A Nanobody Against a Fasciclin Domain: Changes at the Interface

The target is a fasciclin domain-containing protein from a Polaromonas species, and the binder is a single-domain antibody, or nanobody. Every structure and binding outcome here is computed; none has been measured. Residues are numbered sequentially along each chain as shown.

Target sequence: MLNRRFLIIVTALTALAGCATPSNPVSVADAIAAKPQLSTLSSLLAKSGLADSLKESGPFTVFAPSNEAFAKVPAKIMEGLTSDPAKLKAVLSYHVIAGKLMAADIKNGNSKTVNGASIALAKAGDFVTVEEALVQTPDIRAGNGVVHIVDSVLLPPASR

Starting design: QVQLQESGGGLVQPGGSLRLSCAASGTTFSRSLMGWYRQAPGKERELVASIFGLGTTIYAESVEGRFTISRDNVKNTLYLQMNSLKPEDTAMYYCRDARTNSWGQGTQVTVSS

Computed backbone of the complex, before any changes:
């Protein structure tokens, strides 16, 4: 009776010692791929070839539209993006800044994207906006940058 | 920390070709997102083309099909082959290393008839 209780305690301590702490994803591409709510973006990044590019050393900031954000895009526009690889890359690269911008570091003004077009960033208290999109989940860290989940797809001026 | 130097600009007639070069020193070139930008008088600086470390390219719509960006990671050199040049391509052309946010001094391209 008493020996079985001590054996259980020792076994439990051994199991706890085997647990590993999770670490941040290696890249912003990995961070996006790990989130079910970003599965549409992850698929489009893979289709465009940008997923592998976003695994490079960076640093990168990605404004990642949720699946709900993509669901608001008219079907004709989505069809146009998915049928034209150059247009898909242009739209997806508009969501990427070459640099690391945590929400606390965001200031009102324009920043250049990897697309080359600028995006308007604004901050009011804890609210951050990117063009017309609201940042819903800021500061998802990765080894090569940061991801901010946004509630709308960003369309560059040339694609409007 | 990174030093970038452009060359290969000049005066050319419409329909002509030029090849720009950007020599990079002081860092690991092969891991950097590199790009060519241009600025015409009275206009904002705009992206012409960029290339990721693994070779994925992005082009401005106005130059797609006419310009080709490439890199030589052994020589630490970025290139822009410009074909079918138009007067609208007249600008100062700049090389950029996005990892360090470093810019070259620029090389002038003038396309005139």
């Amino acid at each position: 009776m008493l020996n079985r209780r001590f054996l259980i305690i020792v076994t439990a301590l051994t199991a706890l010692a085997g647990c590993a702490t999770p670490s941040n994803p290696v890249s912003v591409a990995d961070a996006i791929a790990a989130k079910p709510q970003l599965s549409t973006l992850s698929s489009l990044l893979a289709k465009s070839g940008l997923a592998d590019s976003l695994k490079e050393s960076g640093p990168f900031t990605v404004f990642a539209p949720s699946n709900e954000a993509f669901a608001k895009v008219p079907a004709k526009i989505m069809e146009g993006l998915t049928s034209d690889p150059a247009k898909l890359k242009a739209v997806l690269s508009y969501h990427v800044i070459a640099g690391k911008l945590m929400a606390a570091d965001i200031k009102n003004g324009n920043s250049k994207t990897v697309n080359g077009a600028s995006i308007a960033l604004a901050k009011a208290g804890d609210f951050v906006t990117v063009e017309e999109a609201l940042v819903q989940t800021p500061d998802i860290r990765a080894g090569n940058g940061v991801v901010h989940i946004v509630d709308s797809v960003l369309l560059p001026p040339a694609s409007r | 920390q990174v030093q970038l130097q452009e060359s290969g600009g000049g005066l050319v007639q419409p329909g002509g070709s030029l090849r720009l070069s950007c020599a990079a020193s002081g860092t690991t070139f092969s891991r950097s997102l590199m790009g060519w930008y241009r600025q015409a008088p009275g206009k904002e600086r705009e992206l012409v083309a960029s290339i990721f470390g693994l070779g994925t390219t992005i082009y401005a719509e106005s130059v797609e099909g006419r310009f080709t960006i490439s890199r030589d990671n052994v020589k630490n050199t970025l290139y822009l082959q410009m074909n079918s040049l138009k007067p609208e391509d007249t600008a100062m052309y700049y090389c950029r290393d996005a990892r360090t946010n470093s810019w070259g001094q620029g090389t002038q391209v003038t396309v005139s008839s």

How does the starting design sit? Mostly through its second loop, CDR2. There the binder's Phe52 lies against the target's Leu50, Ser53, Glu56, Phe60 and Val114. The backbones of Gly53 and Leu54 both hydrogen-bond to Glu56, and Leu54 also rests on that residue. Thr56 hydrogen-bonds to Ser53, the backbone of Thr57 to Lys89, and Ile58 touches Val114. Around this core, the backbone of Arg31 in CDR1 bonds to Ser57, while framework residues Arg45 and Leu47 reach Lys112 and Gly116. This is the first working design, and each mutant is compared with the working design of its moment.

1. What happens at the edge of CDR1 with Arg31→Leu, a charged side chain exchanged for a greasy one?
Result: the mutant is expected to be a much weaker binder, and the working design stays. Arg31 had a backbone hydrogen bond to the target's Ser57; the mutant has no reliably predicted placement, so no new contact can be read. Leucine has a backbone too, so the lost bond alone doesn't explain the fall.

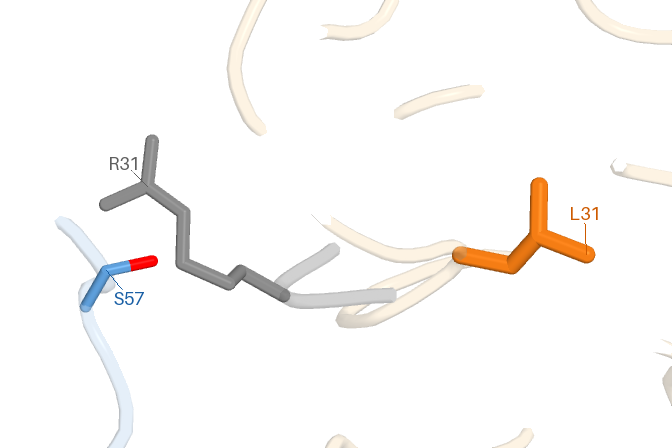
Arg31→Leu near the target's Ser57, laid onto the earlier design's pose, with the old side chain gray, the new one orange and the target blue. Throughout, dashed lines are the polar contacts of just the one model drawn; the text counts only contacts that most of the models share.

2. Leu33 also belongs to CDR1. Does Leu33→Ile, with the same atoms branched differently, make a difference?
Result: predicted affinity falls steeply, and the change is dropped. Leu33 had only slight contact with the target's Ala98 and Val114, and the mutant finds no dependable pose. Isoleucine branches closer to the backbone, which may fit poorly here, but such light contacts hardly account for so large a loss.

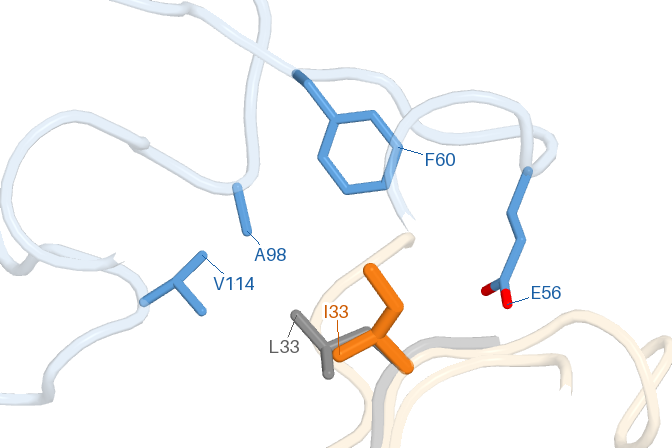
Leu33→Ile beside the target's Glu56, Phe60, Ala98 and Val114, laid onto the earlier design's pose.

3. In CDR2, what does Leu54→Asn do, replacing a greasy side chain with a shorter, polar one?
Result: the mutant is expected to be a far weaker binder, so Leu54 remains. Leucine rested on the target's Glu56 while its backbone hydrogen-bonded to the same residue. With asparagine the modelled complex is too uncertain to show what replaces either contact. A likely reason is that asparagine has less bulk to lay against Glu56 and no charge to offer it.

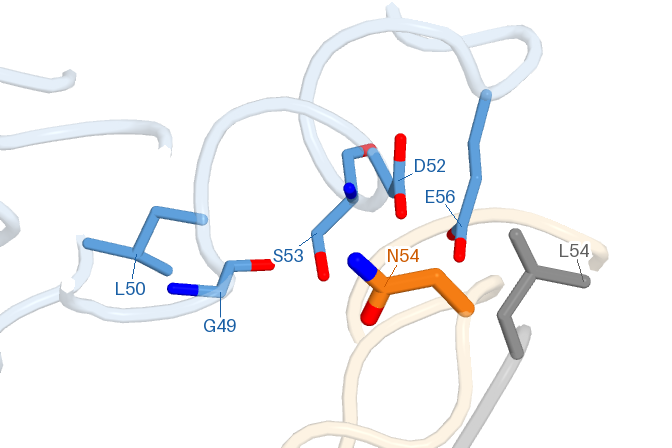
Leu54→Asn near the target's Gly49, Leu50, Asp52, Ser53 and Glu56, laid onto the earlier design's pose.

4. Back at CDR1, how does the smaller side chain of Leu33→Val fare?
Result: a large drop in predicted affinity, and the working design is unchanged. The old contacts were the same faint ones, to the target's Ala98 and Val114, and again no trustworthy placement emerges. Valine, like isoleucine, branches next to the backbone, so side-chain shape may matter here, though the contacts alone don't show why.

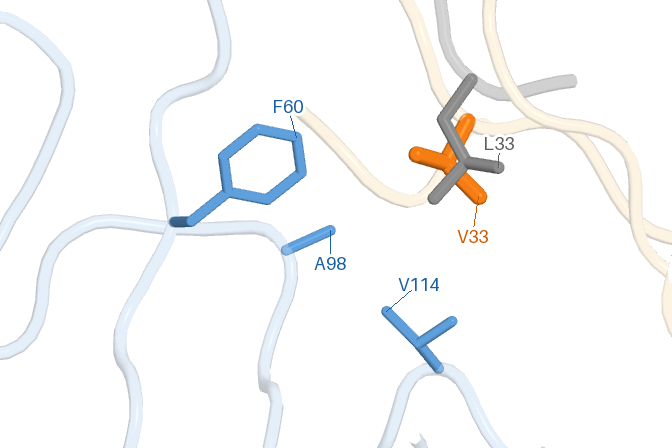
Leu33→Val beside the target's Phe60, Ala98 and Val114.

5. Phe52 is the central aromatic of CDR2. Can Phe52→Leu, still greasy but without a ring, stand in for it?
Result: the mutant is expected to be a much weaker binder and isn't kept. Phenylalanine touched Leu50, Ser53, Glu56, Phe60 and Val114 of the target; the leucine mutant has no settled position on the surface. The probable reason is size: leucine is too small to cover all five neighbors as the ring does.

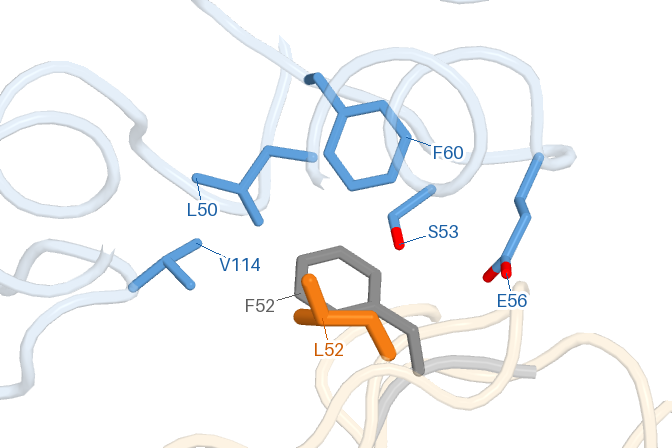
Phe52→Leu among the target's Leu50, Ser53, Glu56, Phe60 and Val114, laid onto the earlier design's pose.

6. Next to that ring sits a glycine. What does Gly53→Ala, the addition of a single methyl group, do?
Result: predicted affinity rises, and the mutant becomes the working design. The backbone hydrogen bond to the target's Glu56 is kept, and elsewhere the side chain of the binder's Arg99 gains a hydrogen bond to the backbone of Gly58. Alanine is less flexible than glycine, which may help hold the loop in its binding shape.

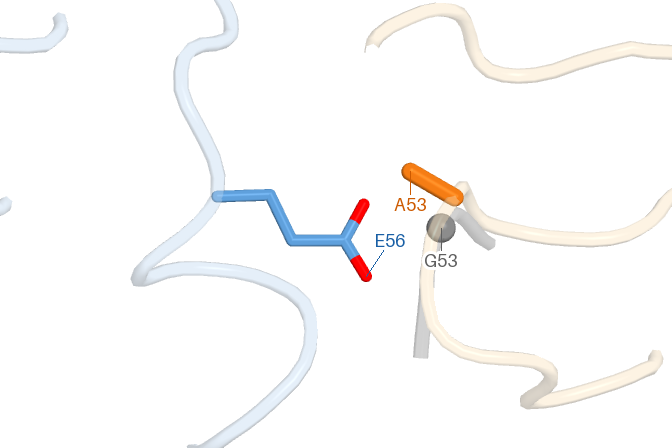
Gly53→Ala beside the target's Glu56.

7. Now CDR3, with Ala53 in place. What follows from Arg99→Phe, charge exchanged for an aromatic ring?
Result: the mutant is expected to be a far weaker binder, and Arg99 stays. Arginine's side chain hydrogen-bonded to the target's Ser57 and to the backbone of Gly58. Phenylalanine can't make such side-chain bonds, which may be part of the loss, and the prediction gives no firm pose that would show what it does instead.

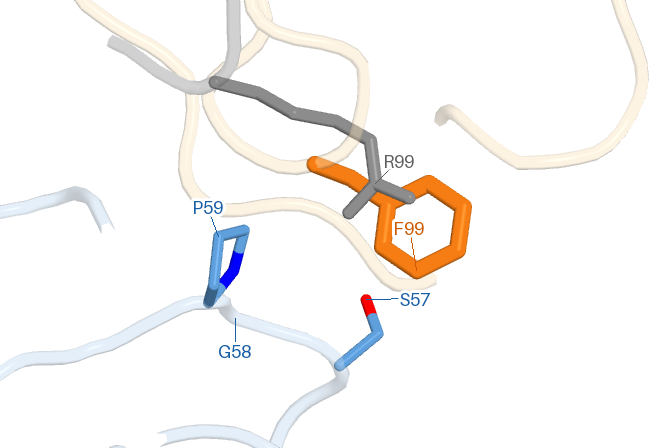
Arg99→Phe near the target's Ser57, Gly58 and Pro59.

8. With Ala53 beside it, how does the central CDR2 position take Phe52→Ile?
Result: predicted affinity drops sharply, and the change isn't carried forward. The ring's contacts with the target's Leu50, Ser53, Glu56, Phe60 and Val114 have no readable successor, because the mutant's position is unresolved. Isoleucine is greasy but lacks the breadth of a flat ring, a plausible reason for the loss.

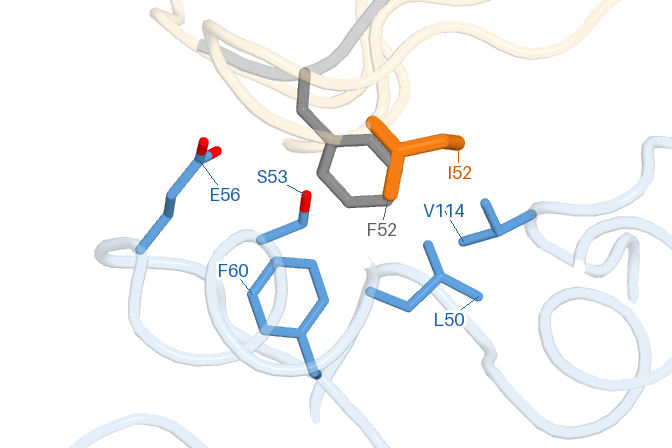
Phe52→Ile among the target's Leu50, Ser53, Glu56, Phe60 and Val114, laid onto the earlier design's pose.

9. The site around Phe52 includes an acidic residue, Glu56. Does Phe52→Arg, long and positively charged, make use of it?
Result: the mutant is expected to be a much weaker binder, and phenylalanine is retained. Again the ring's five contacts give way to a complex without a clear arrangement. Although a positive charge could suit Glu56, it is probably a poor match for the greasy surfaces of Leu50, Phe60 and Val114.

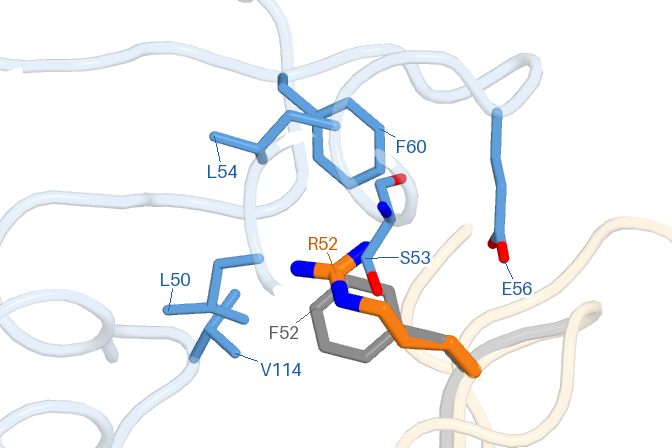
Phe52→Arg among the target's Leu50, Ser53, Leu54, Glu56, Phe60 and Val114, laid onto the earlier design's pose.

10. Phe52→Leu was first tried beside Gly53. What does it do beside Ala53?
Result: predicted affinity falls heavily once more, and the working design holds. The ring touched the same five target residues as before, and the mutant still lacks a convincing pose. The neighboring alanine doesn't rescue it, which fits the idea that leucine is too small for this spot.

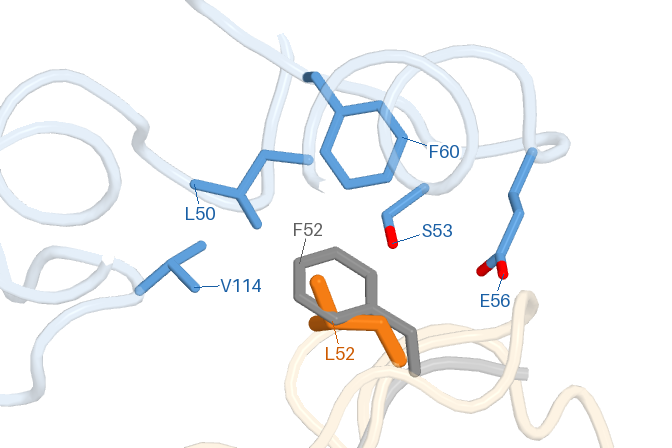
Phe52→Leu among the target's Leu50, Ser53, Glu56, Phe60 and Val114, laid onto the earlier design's pose.

11. Position 54 comes up again, this time with Leu54→Arg. What does a long, positively charged side chain do there?
Result: the mutant is expected to be a stronger binder, and it becomes the working design. The backbone hydrogen bond to the target's Glu56 remains, while leucine's side-chain contact with that residue is no longer seen. A likely benefit is charge: arginine is positive, and Glu56 and nearby Asp52 are negative, though no direct side-chain bond appears.

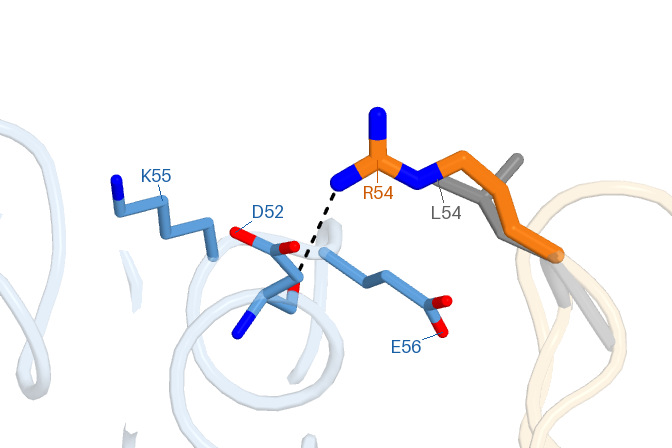
Leu54→Arg near the target's Asp52, Lys55 and Glu56.

12. Arg99→Phe returns, now with both Ala53 and Arg54 present. What does the ring do in this setting?
Result: predicted affinity rises by a large margin, and this mutant is the new working design. Arginine's bond to the backbone of Gly58 is exchanged for broad contact between the ring and the target's Gly58, Pro59, Phe60 and Ala98. Elsewhere, the binder's Arg96 now touches Lys112. The ring probably suits this largely nonpolar patch, but why the same change failed before Arg54 was present isn't explained by the contacts.

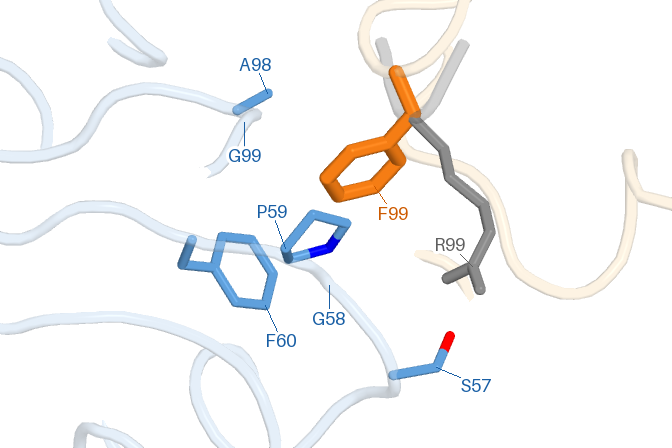
Arg99→Phe among the target's Ser57, Gly58, Pro59, Phe60, Ala98 and Gly99.

13. With Phe99 adding contact from CDR3, can the design now afford Phe52→Ile in CDR2?
Result: the mutant is expected to be a far weaker binder, so Phe52 stays. Its contacts with Leu50, Ser53, Glu56, Phe60 and Val114 are again replaced by no dependable arrangement. The second ring evidently doesn't compensate for the first, and isoleucine's narrower shape remains the likeliest reason.

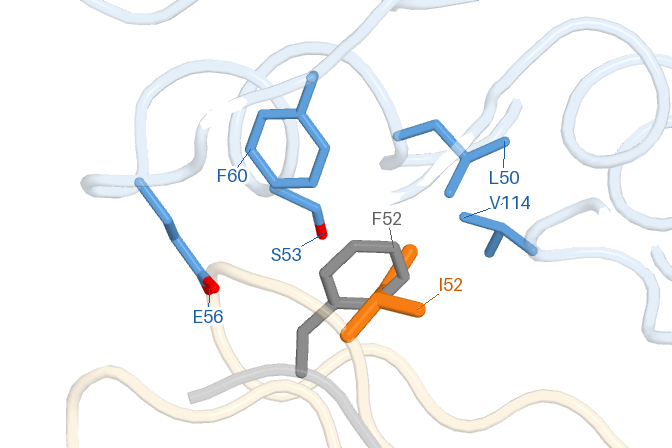
Phe52→Ile among the target's Leu50, Ser53, Glu56, Phe60 and Val114, laid onto the earlier design's pose.

14. Ser50 lies at the start of CDR2. What does Ser50→Pro, which stiffens the backbone, bring?
Result: predicted affinity falls, though less drastically than in many of the mutants above, and serine is kept. Both residues only graze the target's Val114. The visible differences lie elsewhere: the binder's Tyr37 and Arg96 both lose contact with Lys112. Proline's rigidity may shift the binder slightly.

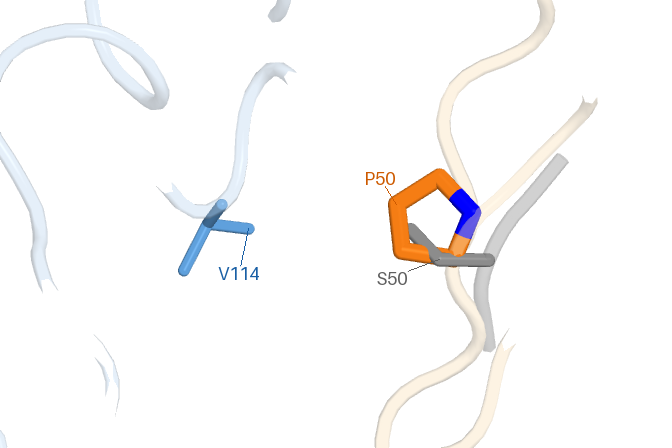
Ser50→Pro beside the target's Val114.

15. If a methyl group is accepted at position 53, what about a large aromatic, Ala53→Tyr?
Result: the mutant is expected to be a much weaker binder, and Ala53 remains. The backbone hydrogen bond to the target's Glu56 survives, so its loss can't be the cause. Bulk is the likelier problem: tyrosine is far larger than the glycine or alanine this position tolerates.

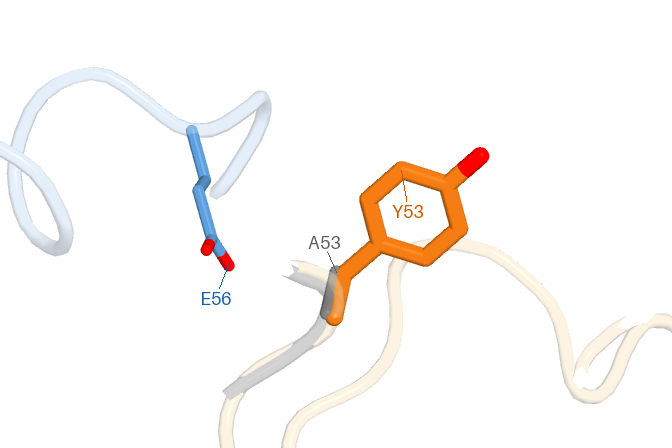
Ala53→Tyr beside the target's Glu56.

16. In CDR3, Arg96 is a charged neighbor of the target's Lys112. What does Arg96→Gln, which removes the charge, change?
Result: predicted affinity is essentially the same, and the working design keeps its arginine. Arg96 touched Lys112, whereas glutamine makes no steady contact with the target. Since arginine and lysine are both positive, that contact was probably worth little.

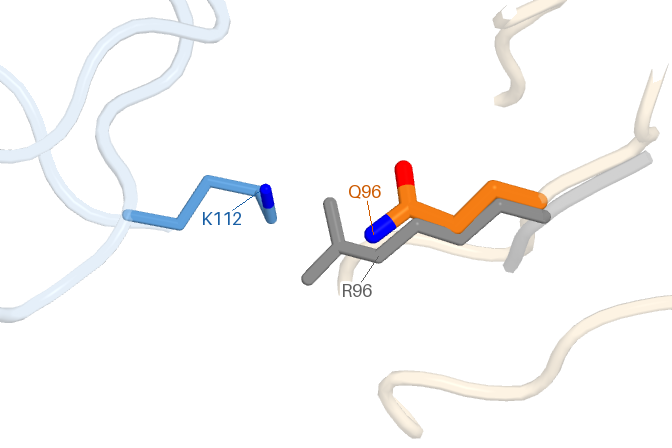
Arg96→Gln beside the target's Lys112.

17. Does position 99 need a ring, or merely something greasy, as in Phe99→Leu?
Result: the mutant is expected to be a weaker binder, and Phe99 is kept. The ring reached Gly58, Pro59, Phe60 and Ala98 of the target; leucine keeps only the contact with Gly58. The smaller side chain presumably covers too little of the patch.

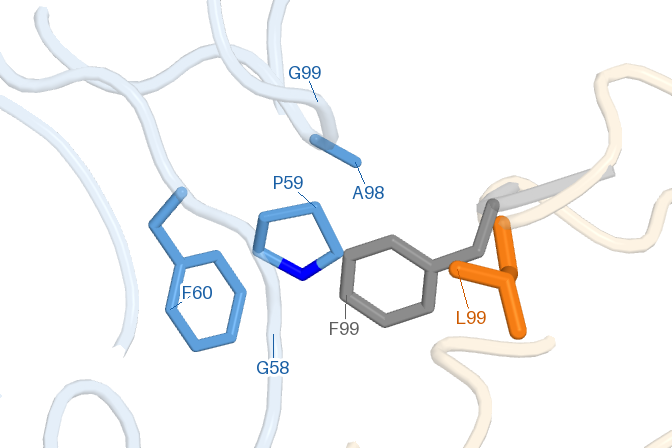
Phe99→Leu among the target's Gly58, Pro59, Phe60, Ala98 and Gly99.

18. Beside Phe99 sits the binder's own Ala98. Would a second ring there, Ala98→Phe, add to the grip?
Result: predicted affinity falls, and the change is set aside. The new ring does rest against the target's Ala98, which the binder's alanine only grazed, but Tyr37 and Arg96 of the binder lose their contact with Lys112. The added bulk may disturb the fit by more than the new contact repays.

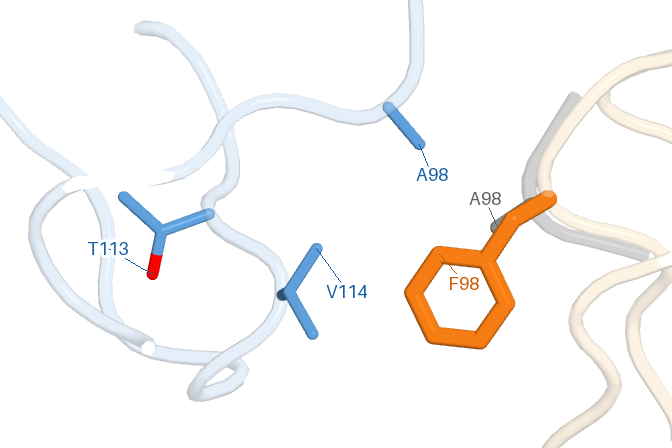
Ala98→Phe near the target's Ala98, Thr113 and Val114.

The best design overall is therefore the mutant from trial 12, which carries Gly53→Ala, Leu54→Arg and Arg99→Phe. It is expected to be a much stronger binder than the starting design.

Final design: QVQLQESGGGLVQPGGSLRLSCAASGTTFSRSLMGWYRQAPGKERELVASIFARGTTIYAESVEGRFTISRDNVKNTLYLQMNSLKPEDTAMYYCRDAFTNSWGQGTQVTVSS

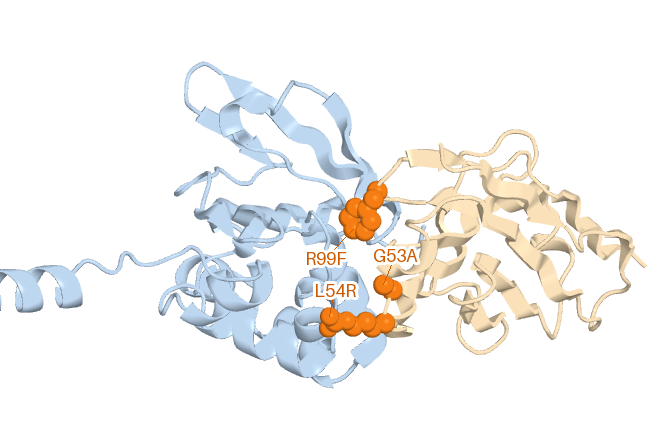
The whole final complex, with the target pale blue, the binder pale orange, and the side chains that differ from the start as orange spheres.

What does this target want from a binder? The predictions favor two aromatic anchors. Phe52 covers Leu50, Ser53, Glu56, Phe60 and Val114, and leucine, isoleucine and arginine all fail in its place. Phe99 covers Gly58, Pro59, Phe60 and Ala98, where leucine does less well. Its benefit appears only with Arg54 present, so it is best treated as dependent on its surroundings.

Between the anchors, position 53 favors a small residue, with alanine ahead of glycine and tyrosine far behind. Position 54, facing acidic Glu56, favors arginine over leucine, while asparagine does badly. In CDR1, the predictions favor keeping Leu33 over isoleucine or valine, and Arg31 over leucine, although the contacts explain neither preference well. The unaltered Thr56 and Thr57 still supply hydrogen bonds to Ser53 and Lys89 in the final model, the latter through the backbone.

What should be avoided? Mainly, shrinking or charging the ring at 52, crowding position 53, and adding proline at 50 or bulk at 98. Arg96 looks free to vary, at least to glutamine. And a change that fails in one setting may deserve a second look once its neighbors have changed, as Phe99 shows, though Phe52→Leu and Phe52→Ile failed each time they were tried.